Target, a bacterial ArsR family transcriptional regulator (residues written without a prefix): MRDLVNVFKALADSMRLRILKMLEKKRMCVCELTAVLKIKQSSVSHHLKILKDAGLVNDVRDGLWIDYELAREKYNDYAPGLLKELNSWLKDDAKIVKDIKMAKKVDRKDICNS

Starting antibody Fv (heavy chain H: and light chain L:, each numbered sequentially): VH: QVQLVQSGAEVKKPGSSVKVSCKASGGISIFSLISWVRQAPGQGLEWMGWIFPTFGVTNYAQKFQGRVIITADESSNTAYMELNSLKSEDTAVYYCAKQEFVLDFEGSSLYPTAMAIWGQGTMVTVSS VL: DIVLTQTPLSLPVSLGDQASISCRSSQSLLDSDHNNYFHWYLQKPGQSPKLLIYKVSNRASGVPDRFSGSGSGTDFTLKISRVEAEDLGVYFCSQDDILEWTTFGAGTKLELK

Predicted starting complex, target first:
């Protein structure tokens, strides 16, 4: 019951939904997500912690980078099913479409070295 | 069009149990939540608990913990509320109500609706 | 636990009057993580409750614009600009704590003088 509540509470935020929709397309680090969302990096990190604690995302090490990806079926029984349902949501939402276009353009090598 | 249709009125003796059904004609989605609310004659609304039918997860009001069992049959789009060890004080109309988690277009967030859809109510009378 | 206190418990009116119903929460419902939601319901005699106002100020489908809701934090108000016969009944405020519990106020009976 607590795990299910945490998943739904994690989905009750527009920034976290935007993060999830971008991560459907590719793995992204905090810096890349920050570049698209244009909020404080500490706020992005906070959102990612909430999503990770709810079992919606995993962190994955790639050299010196920590990437995030959508969770697979290994941490909680509820998150994968809800993410599958959300896959069809917000496809035509103007903000989400813009986020996805920007996410495809950002490259950590170009923006995160400064 | 979603409608909630409940089982018919019941007359019960103290100490017995009652099981009320609630069928959702528009179906139950992964985001659907069914709540049970009762109303004693001349009194206000009292929340009893809810079920998330797809997940089989329940939460009960403390007053009813140990006496209420809420279940669902997703294949028939039906939720059930069973109240055990009935007393005369349990005489009431029992309602089911449906809530849904939906996307708020402006906020782009998932939030629960209010109880927009209510069943017709089931009168349960507990008397000797 | 959150307690909702409605005032008045009975509100006698003449048709055409303005009416105002108050609901006070024992705890603030302002929440940056969107965990609490405030609503109003109307129950007419012999009927199930019907959603009237959701999320403080949004009218449900089919609810006339003479109904308005306002408030934040602990204090919430439902106003009816001109009472009609169809508006008579019992008004309940409620709060939902997302996936935890629901609380109802005791009700306010809107009735003819």
């Amino acid at each position: 019951m607590r795990d299910l509540v945490n998943v739904f509470k994690a989905l009750a935020d527009s920034m976290r939904l935007r993060i999830l929709k971008m991560l459907e397309k590719k793995r992204m680090c905090v810096c890349e997500l920050t570049a698209v969302l244009k909020i404080k990096q500490s706020s992005v990190s906070h959102h990612l912690k909430i999503l990770k604690d709810a079992g919606l995302v995993n962190d994955v090490r790639d050299g010196l980078w920590i990437d995030y990806e959508l969770a697979r079926e290994k941490y909680n029984d509820y998150a994968p099913g809800l993410l599958k349902e959300l896959n069809s949501w917000l496809k035509d939402d103007a903000k989400i479409v813009k986020d996805i276009k920007m996410a495809k353009k950002v490259d950590r090598k170009d923006i995160c070295n400064s | 069009q979603v409608q909630l249709v409940q089982s018919g009125a019941e007359v019960k003796k103290p100490g017995s149990s009652v099981k009320v059904s609630c069928k959702a004609s528009g179906g139950i989605s992964i985001f659907s939540l069914i709540s049970w609310v009762r109303q004693a004659p001349g009194q206000g609304l009292e929340w009893m608990g809810w079920i998330f039918p797809t997940f089989g997860v329940t939460n009960y009001a403390q007053k009813f913990q140990g006496r209420v069992i809420i279940t669902a049959d997703e294949s028939s789009n039906t939720a059930y509320m069973e109240l055990n060890s009935l007393k005369s004080e349990d005489t009431a109309v029992y309602y089911c109500a449906k809530q849904e988690f939906v996307l708020d277009f402006e906020g782009s967030s998932l939030y629960p609706t209010a109880m927009a859809i209510w069943g017709q109510g089931t009168m349960v009378t507990v008397s000797s | 636990d959150i307690v909702l206190t409605q005032t008045p418990l009975s509100l006698p009116v003449s048709l055409g009057d303005q009416a105002s119903i108050s609901c006070r929460s024992s705890q603030s419902l302002l929440d940056s993580d969107h965990n609490n939601y405030f609503h109003w319901y109307l129950q007419k005699p012999g009927q199930s409750p019907k959603l009237l106002i959701y999320k403080v100020s949004n009218r449900a489908s089919g609810v006339p614009d003479r109904f308005s809701g306002s408030g934040s934090g602990t204090d919430f108000t439902l106003k009816i600009s001109r009472v009609e016969a169809e508006d008579l009944g019992v008004y309940f405020c409620s709060q939902d704590d997302i996936l935890e519990w629901t609380t109802f106020g005791a009700g306010t009976k809107l009735e003819l003088k």

All structures and binding changes here are computational predictions, not experimental observations.

The first variant changed H:phenylalanine 31 to leucine, H:valine 57 to aspartate and L:isoleucine 98 to phenylalanine. H:Phe31 had touched the target's Phe8, Leu82, Glu85 and Trp89; H:Val57 its Met1, Leu4 and Tyr78; and L:Ile98 its Lys9. The calculation favored the combination, which became the current lead. H:Leu31 kept only Phe8 and Trp89, but H:Asp57 hydrogen-bonded to Tyr78 and the Met1 backbone, and L:Phe98 spread across Phe8, Lys9 and Ala12. These additions may have outweighed the losses, which included the salt bridges of L:Glu100.

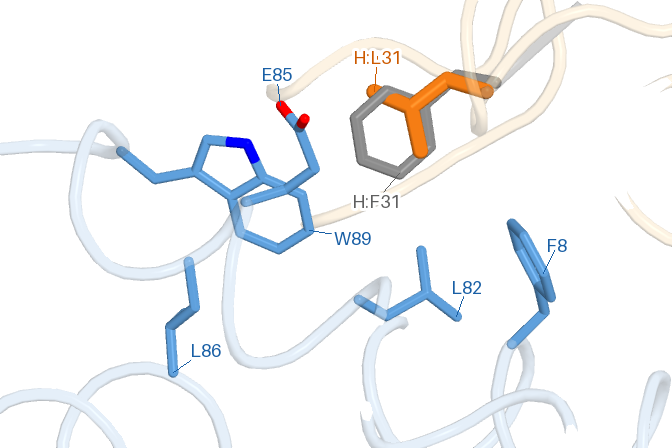
H:Phenylalanine 31 to leucine beside Phe8, Leu82, Glu85 and Trp89, with the old side chain gray, the new one orange and target residues blue. Only one of the repeated predictions is pictured each time, with dashes for its possible hydrogen bonds; the text follows the consensus of the predictions, so the two can differ.

Next came H:leucine 31 back to phenylalanine, H:phenylalanine 105 to asparagine and L:phenylalanine 98 to tyrosine. H:Phe105 had covered a broad patch comprising Ser14, Leu17, Arg18, Leu90, Asp93, Lys95 and Ile96. The mutations were predicted to destabilize the complex. H:Phe31 regained contacts and L:Tyr98 hydrogen-bonded to the Phe8 backbone, but H:Asn105 made no lasting contact. Vacating that patch was a plausible cost.

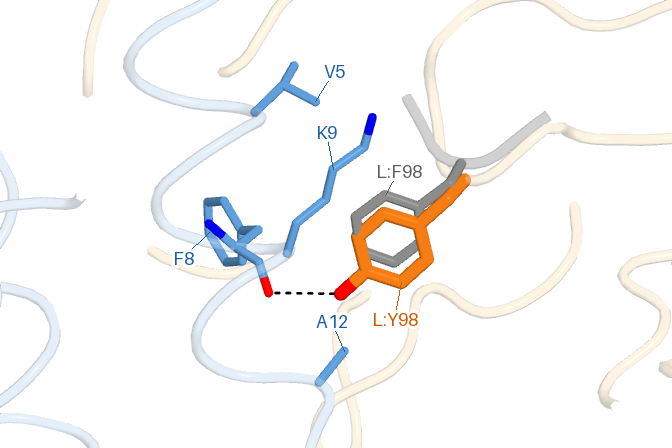
L:Phenylalanine 98 to tyrosine near Val5, Phe8, Lys9 and Ala12.

H:Leucine 31 to isoleucine was paired with L:phenylalanine 98 to alanine, altering a contact with Phe8 and Trp89 and the ring over Phe8, Lys9 and Ala12. The calculation strongly disfavored the pair, and the antibody could not be placed reliably. Alanine's methyl group probably could not replace the ring, although branching at H:31 may also have mattered.

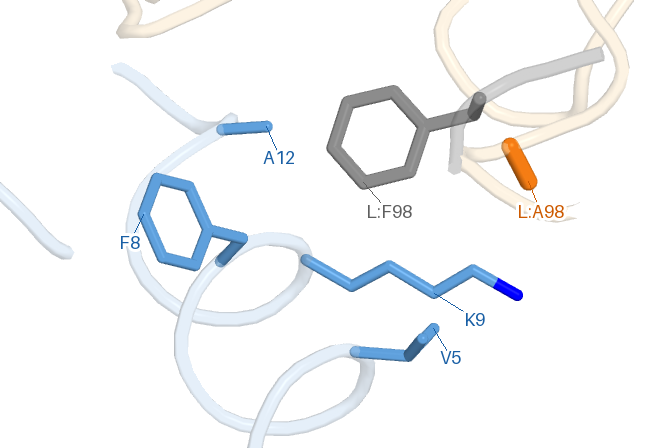
L:Phenylalanine 98 to alanine near Val5, Phe8, Lys9 and Ala12.

Three mutations fell in the third heavy-chain loop: H:leucine 103 to valine, H:phenylalanine 105 to serine and H:serine 108 to isoleucine. H:Leu103 had rested on Trp89 and Leu90, H:Phe105 had filled the Leu17 patch, and H:Ser108 had only grazed Ala12. Predicted to stabilize the complex, this variant became the current lead. H:Val103 kept the same partners and H:Ser105 mostly withdrew, while H:Ile108 settled against Ser14, Leu17, Lys95 and Ile96, with a backbone hydrogen bond to Ser14. The ring at H:105 thus seemed dispensable when another hydrophobic side chain covered the patch.

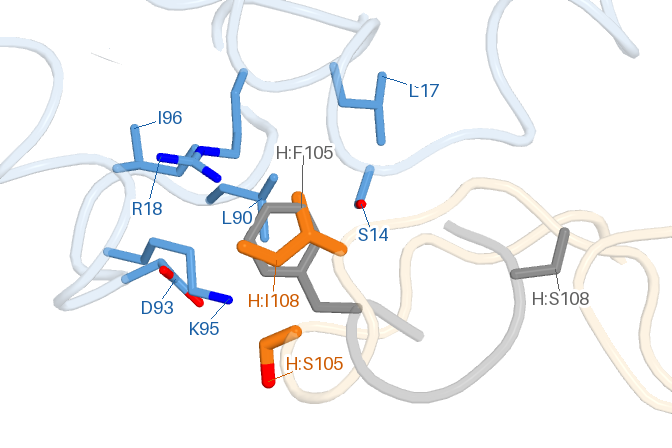
H:Phenylalanine 105 to serine and H:serine 108 to isoleucine near Ser14, Leu17, Lys95 and Ile96.

Another variant combined H:leucine 31 to asparagine, H:phenylalanine 101 to methionine and L:phenylalanine 98 to valine. The leucine had touched Trp89, and both rings had touched Phe8. It was heavily disfavored by the calculation. With no trustworthy binding geometry, the cause remained uncertain, but it may have been the loss of aromatic packing around Phe8.

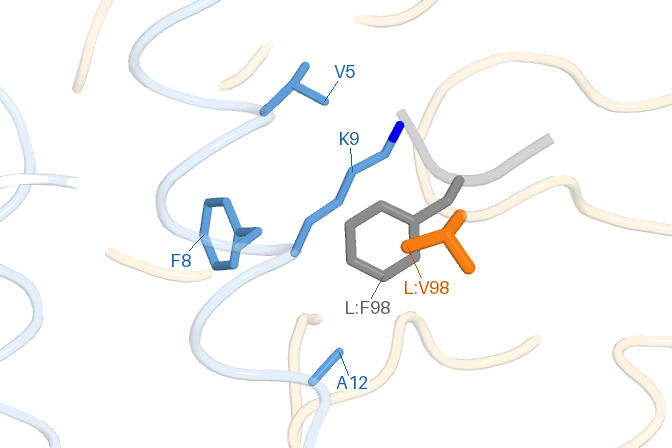
L:Phenylalanine 98 to valine near Val5, Phe8, Lys9 and Ala12.

H:Phenylalanine 55 to tyrosine accompanied H:leucine 110 to phenylalanine. H:Phe55 had lain against Leu4, Phe8 and Tyr78, and H:Leu110 against Phe8, Leu11 and Trp89, with a backbone hydrogen bond to Leu11. The calculation favored the pair, and both entered the current lead. H:Tyr55 kept its partners, H:Phe110 added Ala12, and H:Ile108 reached Arg18 and Asp93. The backbone bonds to Leu11 and Ser14 disappeared, so fuller packing may have more than compensated.

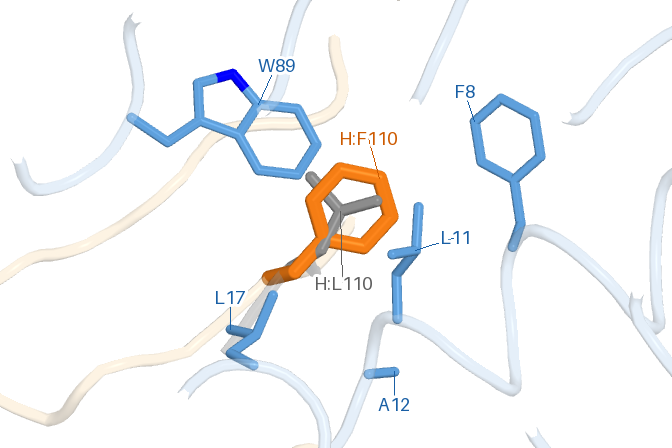
H:Leucine 110 to phenylalanine among Phe8, Leu11, Ala12 and Trp89.

H:Isoleucine 30 to arginine, H:phenylalanine 101 to tyrosine and H:valine 103 to alanine followed. The old residues had contacted Gly81 and Glu85, Phe8, and Trp89 and Leu90, respectively. Marked destabilization was predicted, and the model found no dependable arrangement. Arginine could in principle have paired with Glu85, but all three mutations made hydrophobic contacts more polar or smaller, a possible explanation.

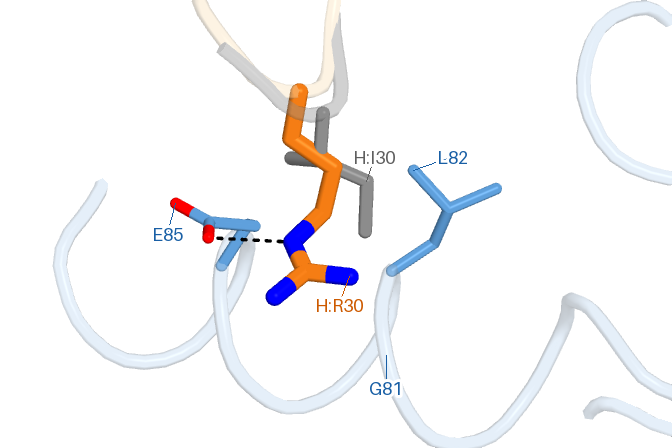
H:Isoleucine 30 to arginine near Gly81, Leu82 and Glu85.

The next set was H:phenylalanine 52 to valine, H:aspartate 57 to phenylalanine and L:phenylalanine 98 to isoleucine. Both original rings had touched Phe8, H:Phe52 also meeting Leu4, while the aspartate had bonded to Met1 and Tyr78. The calculation strongly disfavored it. H:Val52 still reached Leu4 and Phe8, but H:Phe57 packed without hydrogen bonds, L:Ile98 only skimmed the surface, and H:Tyr55 left Phe8. Both polar anchoring and packing appeared to suffer.

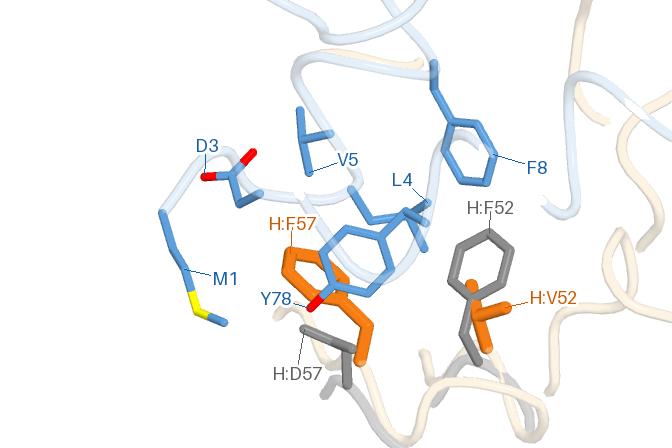
H:Aspartate 57 to phenylalanine and H:phenylalanine 52 to valine near Met1, Leu4, Phe8 and Tyr78.

A related variant carried H:phenylalanine 52 to isoleucine, H:aspartate 57 to tyrosine and H:isoleucine 108 to threonine, revisiting those heavy-chain contacts and the Leu17 patch. It was predicted to destabilize the complex substantially. H:Ile52 retained its partners, H:Tyr57 exchanged the aspartate's hydrogen bonds for one with Asp3, and H:Thr108 touched only Ser14. The smaller, more polar threonine probably left the patch poorly covered.

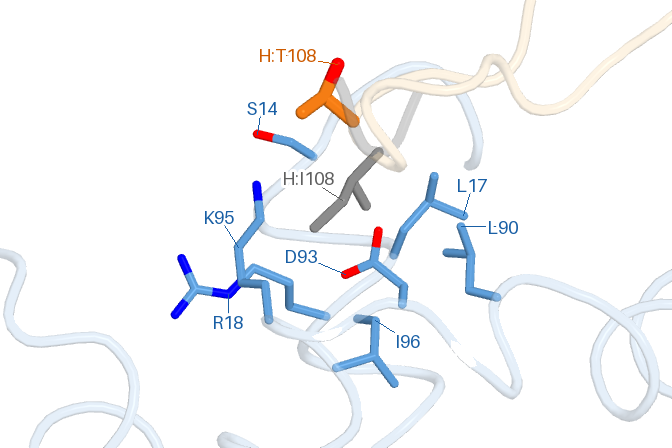
H:Isoleucine 108 to threonine near Ser14, Leu17, Arg18 and Ile96.

H:Threonine 58 to serine and H:glycine 107 to serine involved residues that had merely brushed Met1 and Ser14. Favored by the calculation, both were carried into the current lead. The serines remained peripheral, so their own contacts did not explain the gain. Elsewhere, L:Glu100 formed a salt bridge with Lys9.

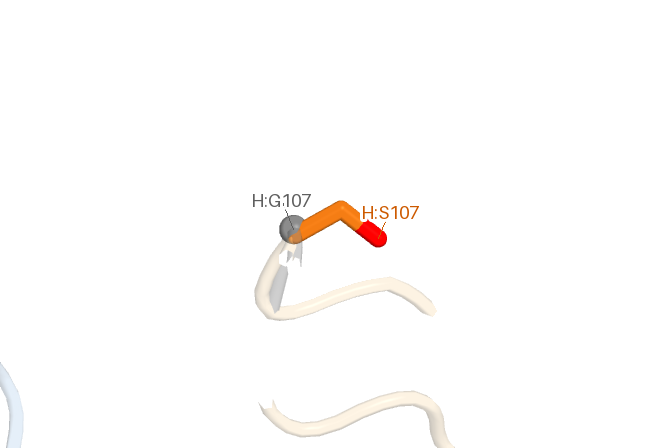
H:Glycine 107 to serine, with no target residue close enough to be drawn.

Then came H:leucine 31 to aspartate, H:asparagine 59 to threonine and L:glutamate 100 to serine. The first two residues had touched Trp89 and Met1, and the glutamate had paired with Arg2 and Lys9. A large destabilization was predicted, with the antibody's position unresolved. Placing a charge beside Trp89 and removing the salt bridges were both plausible causes.

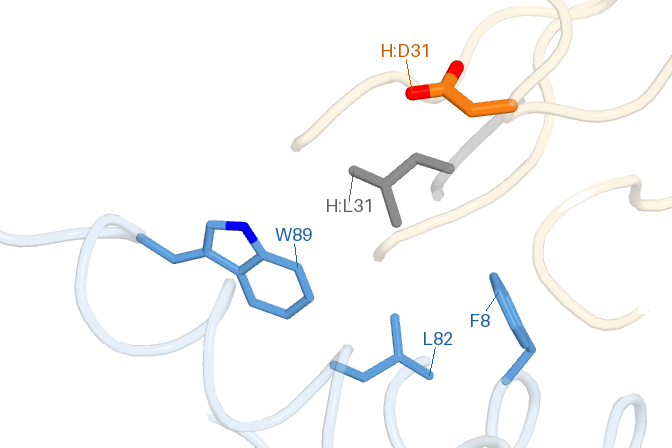
H:Leucine 31 to aspartate, laid onto the earlier design's pose, near Phe8, Leu82 and Trp89.

H:Serine 105 to threonine was tested with H:phenylalanine 110 to valine. The serine had grazed Leu90 and Asp93, whereas the ring had nestled among Phe8, Leu11, Ala12 and Trp89. The calculation disfavored this pair by a wide margin. H:Thr105 met Leu90, but H:Val110 touched only Leu17 and Trp89, and both H:Tyr55 and L:Leu99 lost Phe8. Valine seemed too short to bridge Phe8 and Trp89.

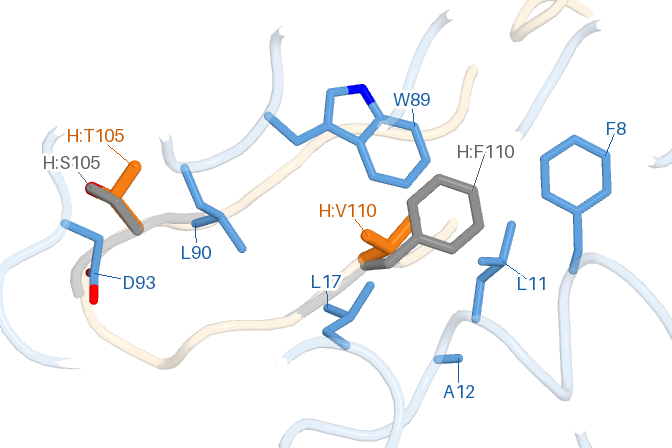
H:Phenylalanine 110 to valine and H:serine 105 to threonine near Phe8, Leu11, Trp89 and Leu90.

H:Phenylalanine 110 to valine recurred alongside H:valine 103 to methionine and L:phenylalanine 98 to glutamate, affecting the contacts with Trp89 and Leu90 and two rings on Phe8. These mutations were predicted to destabilize the complex severely. H:Met103 traded Leu90 for Glu85, H:Val110 made a backbone bond to Leu11, and L:Glu98 formed a salt bridge with Lys9. Neither H:Val110 nor L:Glu98 reached Phe8, and the new polar bonds apparently could not make up for that.

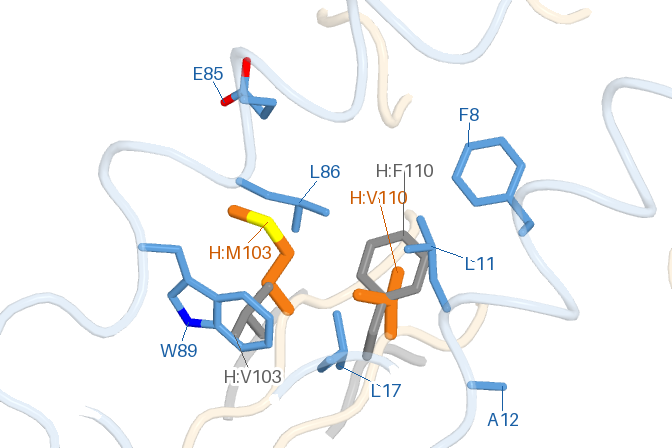
H:Phenylalanine 110 to valine and H:valine 103 to methionine near Phe8, Leu11, Glu85 and Trp89.

Two reversions, H:aspartate 57 to valine and H:valine 103 to leucine, joined H:isoleucine 108 to leucine. The outgoing residues had engaged Met1, Leu4 and Tyr78, then Trp89 and Leu90, and the Leu17 patch, respectively. The calculation disfavored the variant. H:Leu103 kept the same partners, but H:Val57 could not form the side-chain hydrogen bonds, and H:Leu108 gained Leu90 while losing Leu17, Asp93 and Ile96. Either loss could have been responsible.

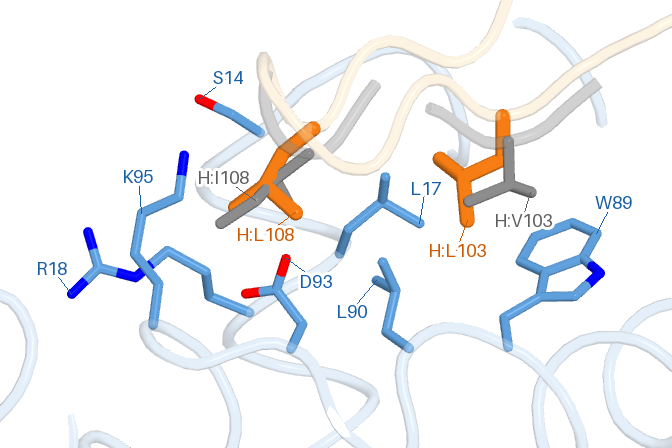
H:Isoleucine 108 to leucine and H:valine 103 to leucine near Leu17, Arg18, Trp89 and Leu90.

H:Isoleucine 30 to valine, H:serine 109 to threonine and L:phenylalanine 98 to tyrosine were also combined. H:Ile30 had touched Gly81 and Glu85, H:Ser109 had skimmed Leu17, and L:Phe98 had covered Phe8, Lys9 and Ala12. Destabilization was predicted. H:Thr109 stayed marginal and L:Tyr98 again bonded to the Phe8 backbone, but H:Val30 lost Gly81, H:Phe110 lost Ala12, and L:Glu100 lost Arg2. These scattered losses may have outweighed the new bond.

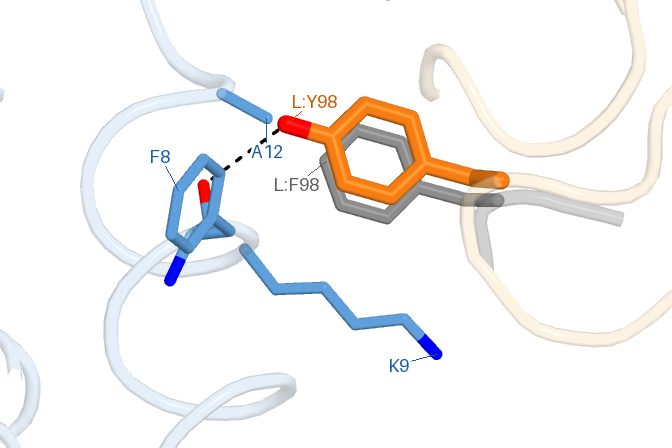
L:Phenylalanine 98 to tyrosine beside Phe8, Lys9 and Ala12.

The best design overall was the lead that acquired H:Ser58 and H:Ser107. It also carried H:Leu31, H:Tyr55, H:Asp57, H:Val103, H:Ser105, H:Ile108, H:Phe110 and L:Phe98. Its interface was modelled with confidence, and the calculation strongly favored it over the starting antibody.

Final sequence: VH: QVQLVQSGAEVKKPGSSVKVSCKASGGISILSLISWVRQAPGQGLEWMGWIFPTYGDSNYAQKFQGRVIITADESSNTAYMELNSLKSEDTAVYYCAKQEFVVDSESISFYPTAMAIWGQGTMVTVSS VL: DIVLTQTPLSLPVSLGDQASISCRSSQSLLDSDHNNYFHWYLQKPGQSPKLLIYKVSNRASGVPDRFSGSGSGTDFTLKISRVEAEDLGVYFCSQDDFLEWTTFGAGTKLELK

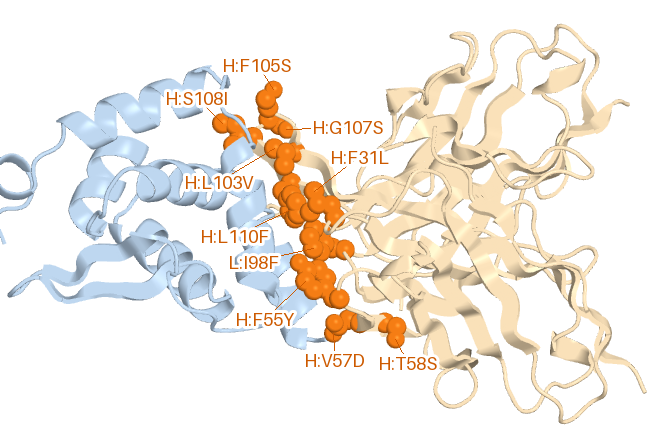
The final complex, with the target pale blue, the antibody pale orange and side chains differing from the start as orange spheres.

Every mutation was tested in company, so individual preferences remained inferences. The predictions favored surrounding the target's Phe8 with aromatic rings at H:52, H:55, H:101, H:110 and L:98, with H:Phe110 also reaching Trp89. They favored aliphatic side chains at H:30, H:31 and H:103 along the surface from Gly81 to Leu90, and isoleucine at H:108 over Leu17 and Ile96. At the polar edges, they favored aspartate at H:57 for Met1 and Tyr78, and glutamate at L:100 for Arg2 and Lys9. Changes to avoid, by the same predictions, were shrinking the rings around Phe8, leaving the Leu17 patch uncovered, putting polar residues at H:31, and trading established packing for a new hydrogen bond or salt bridge.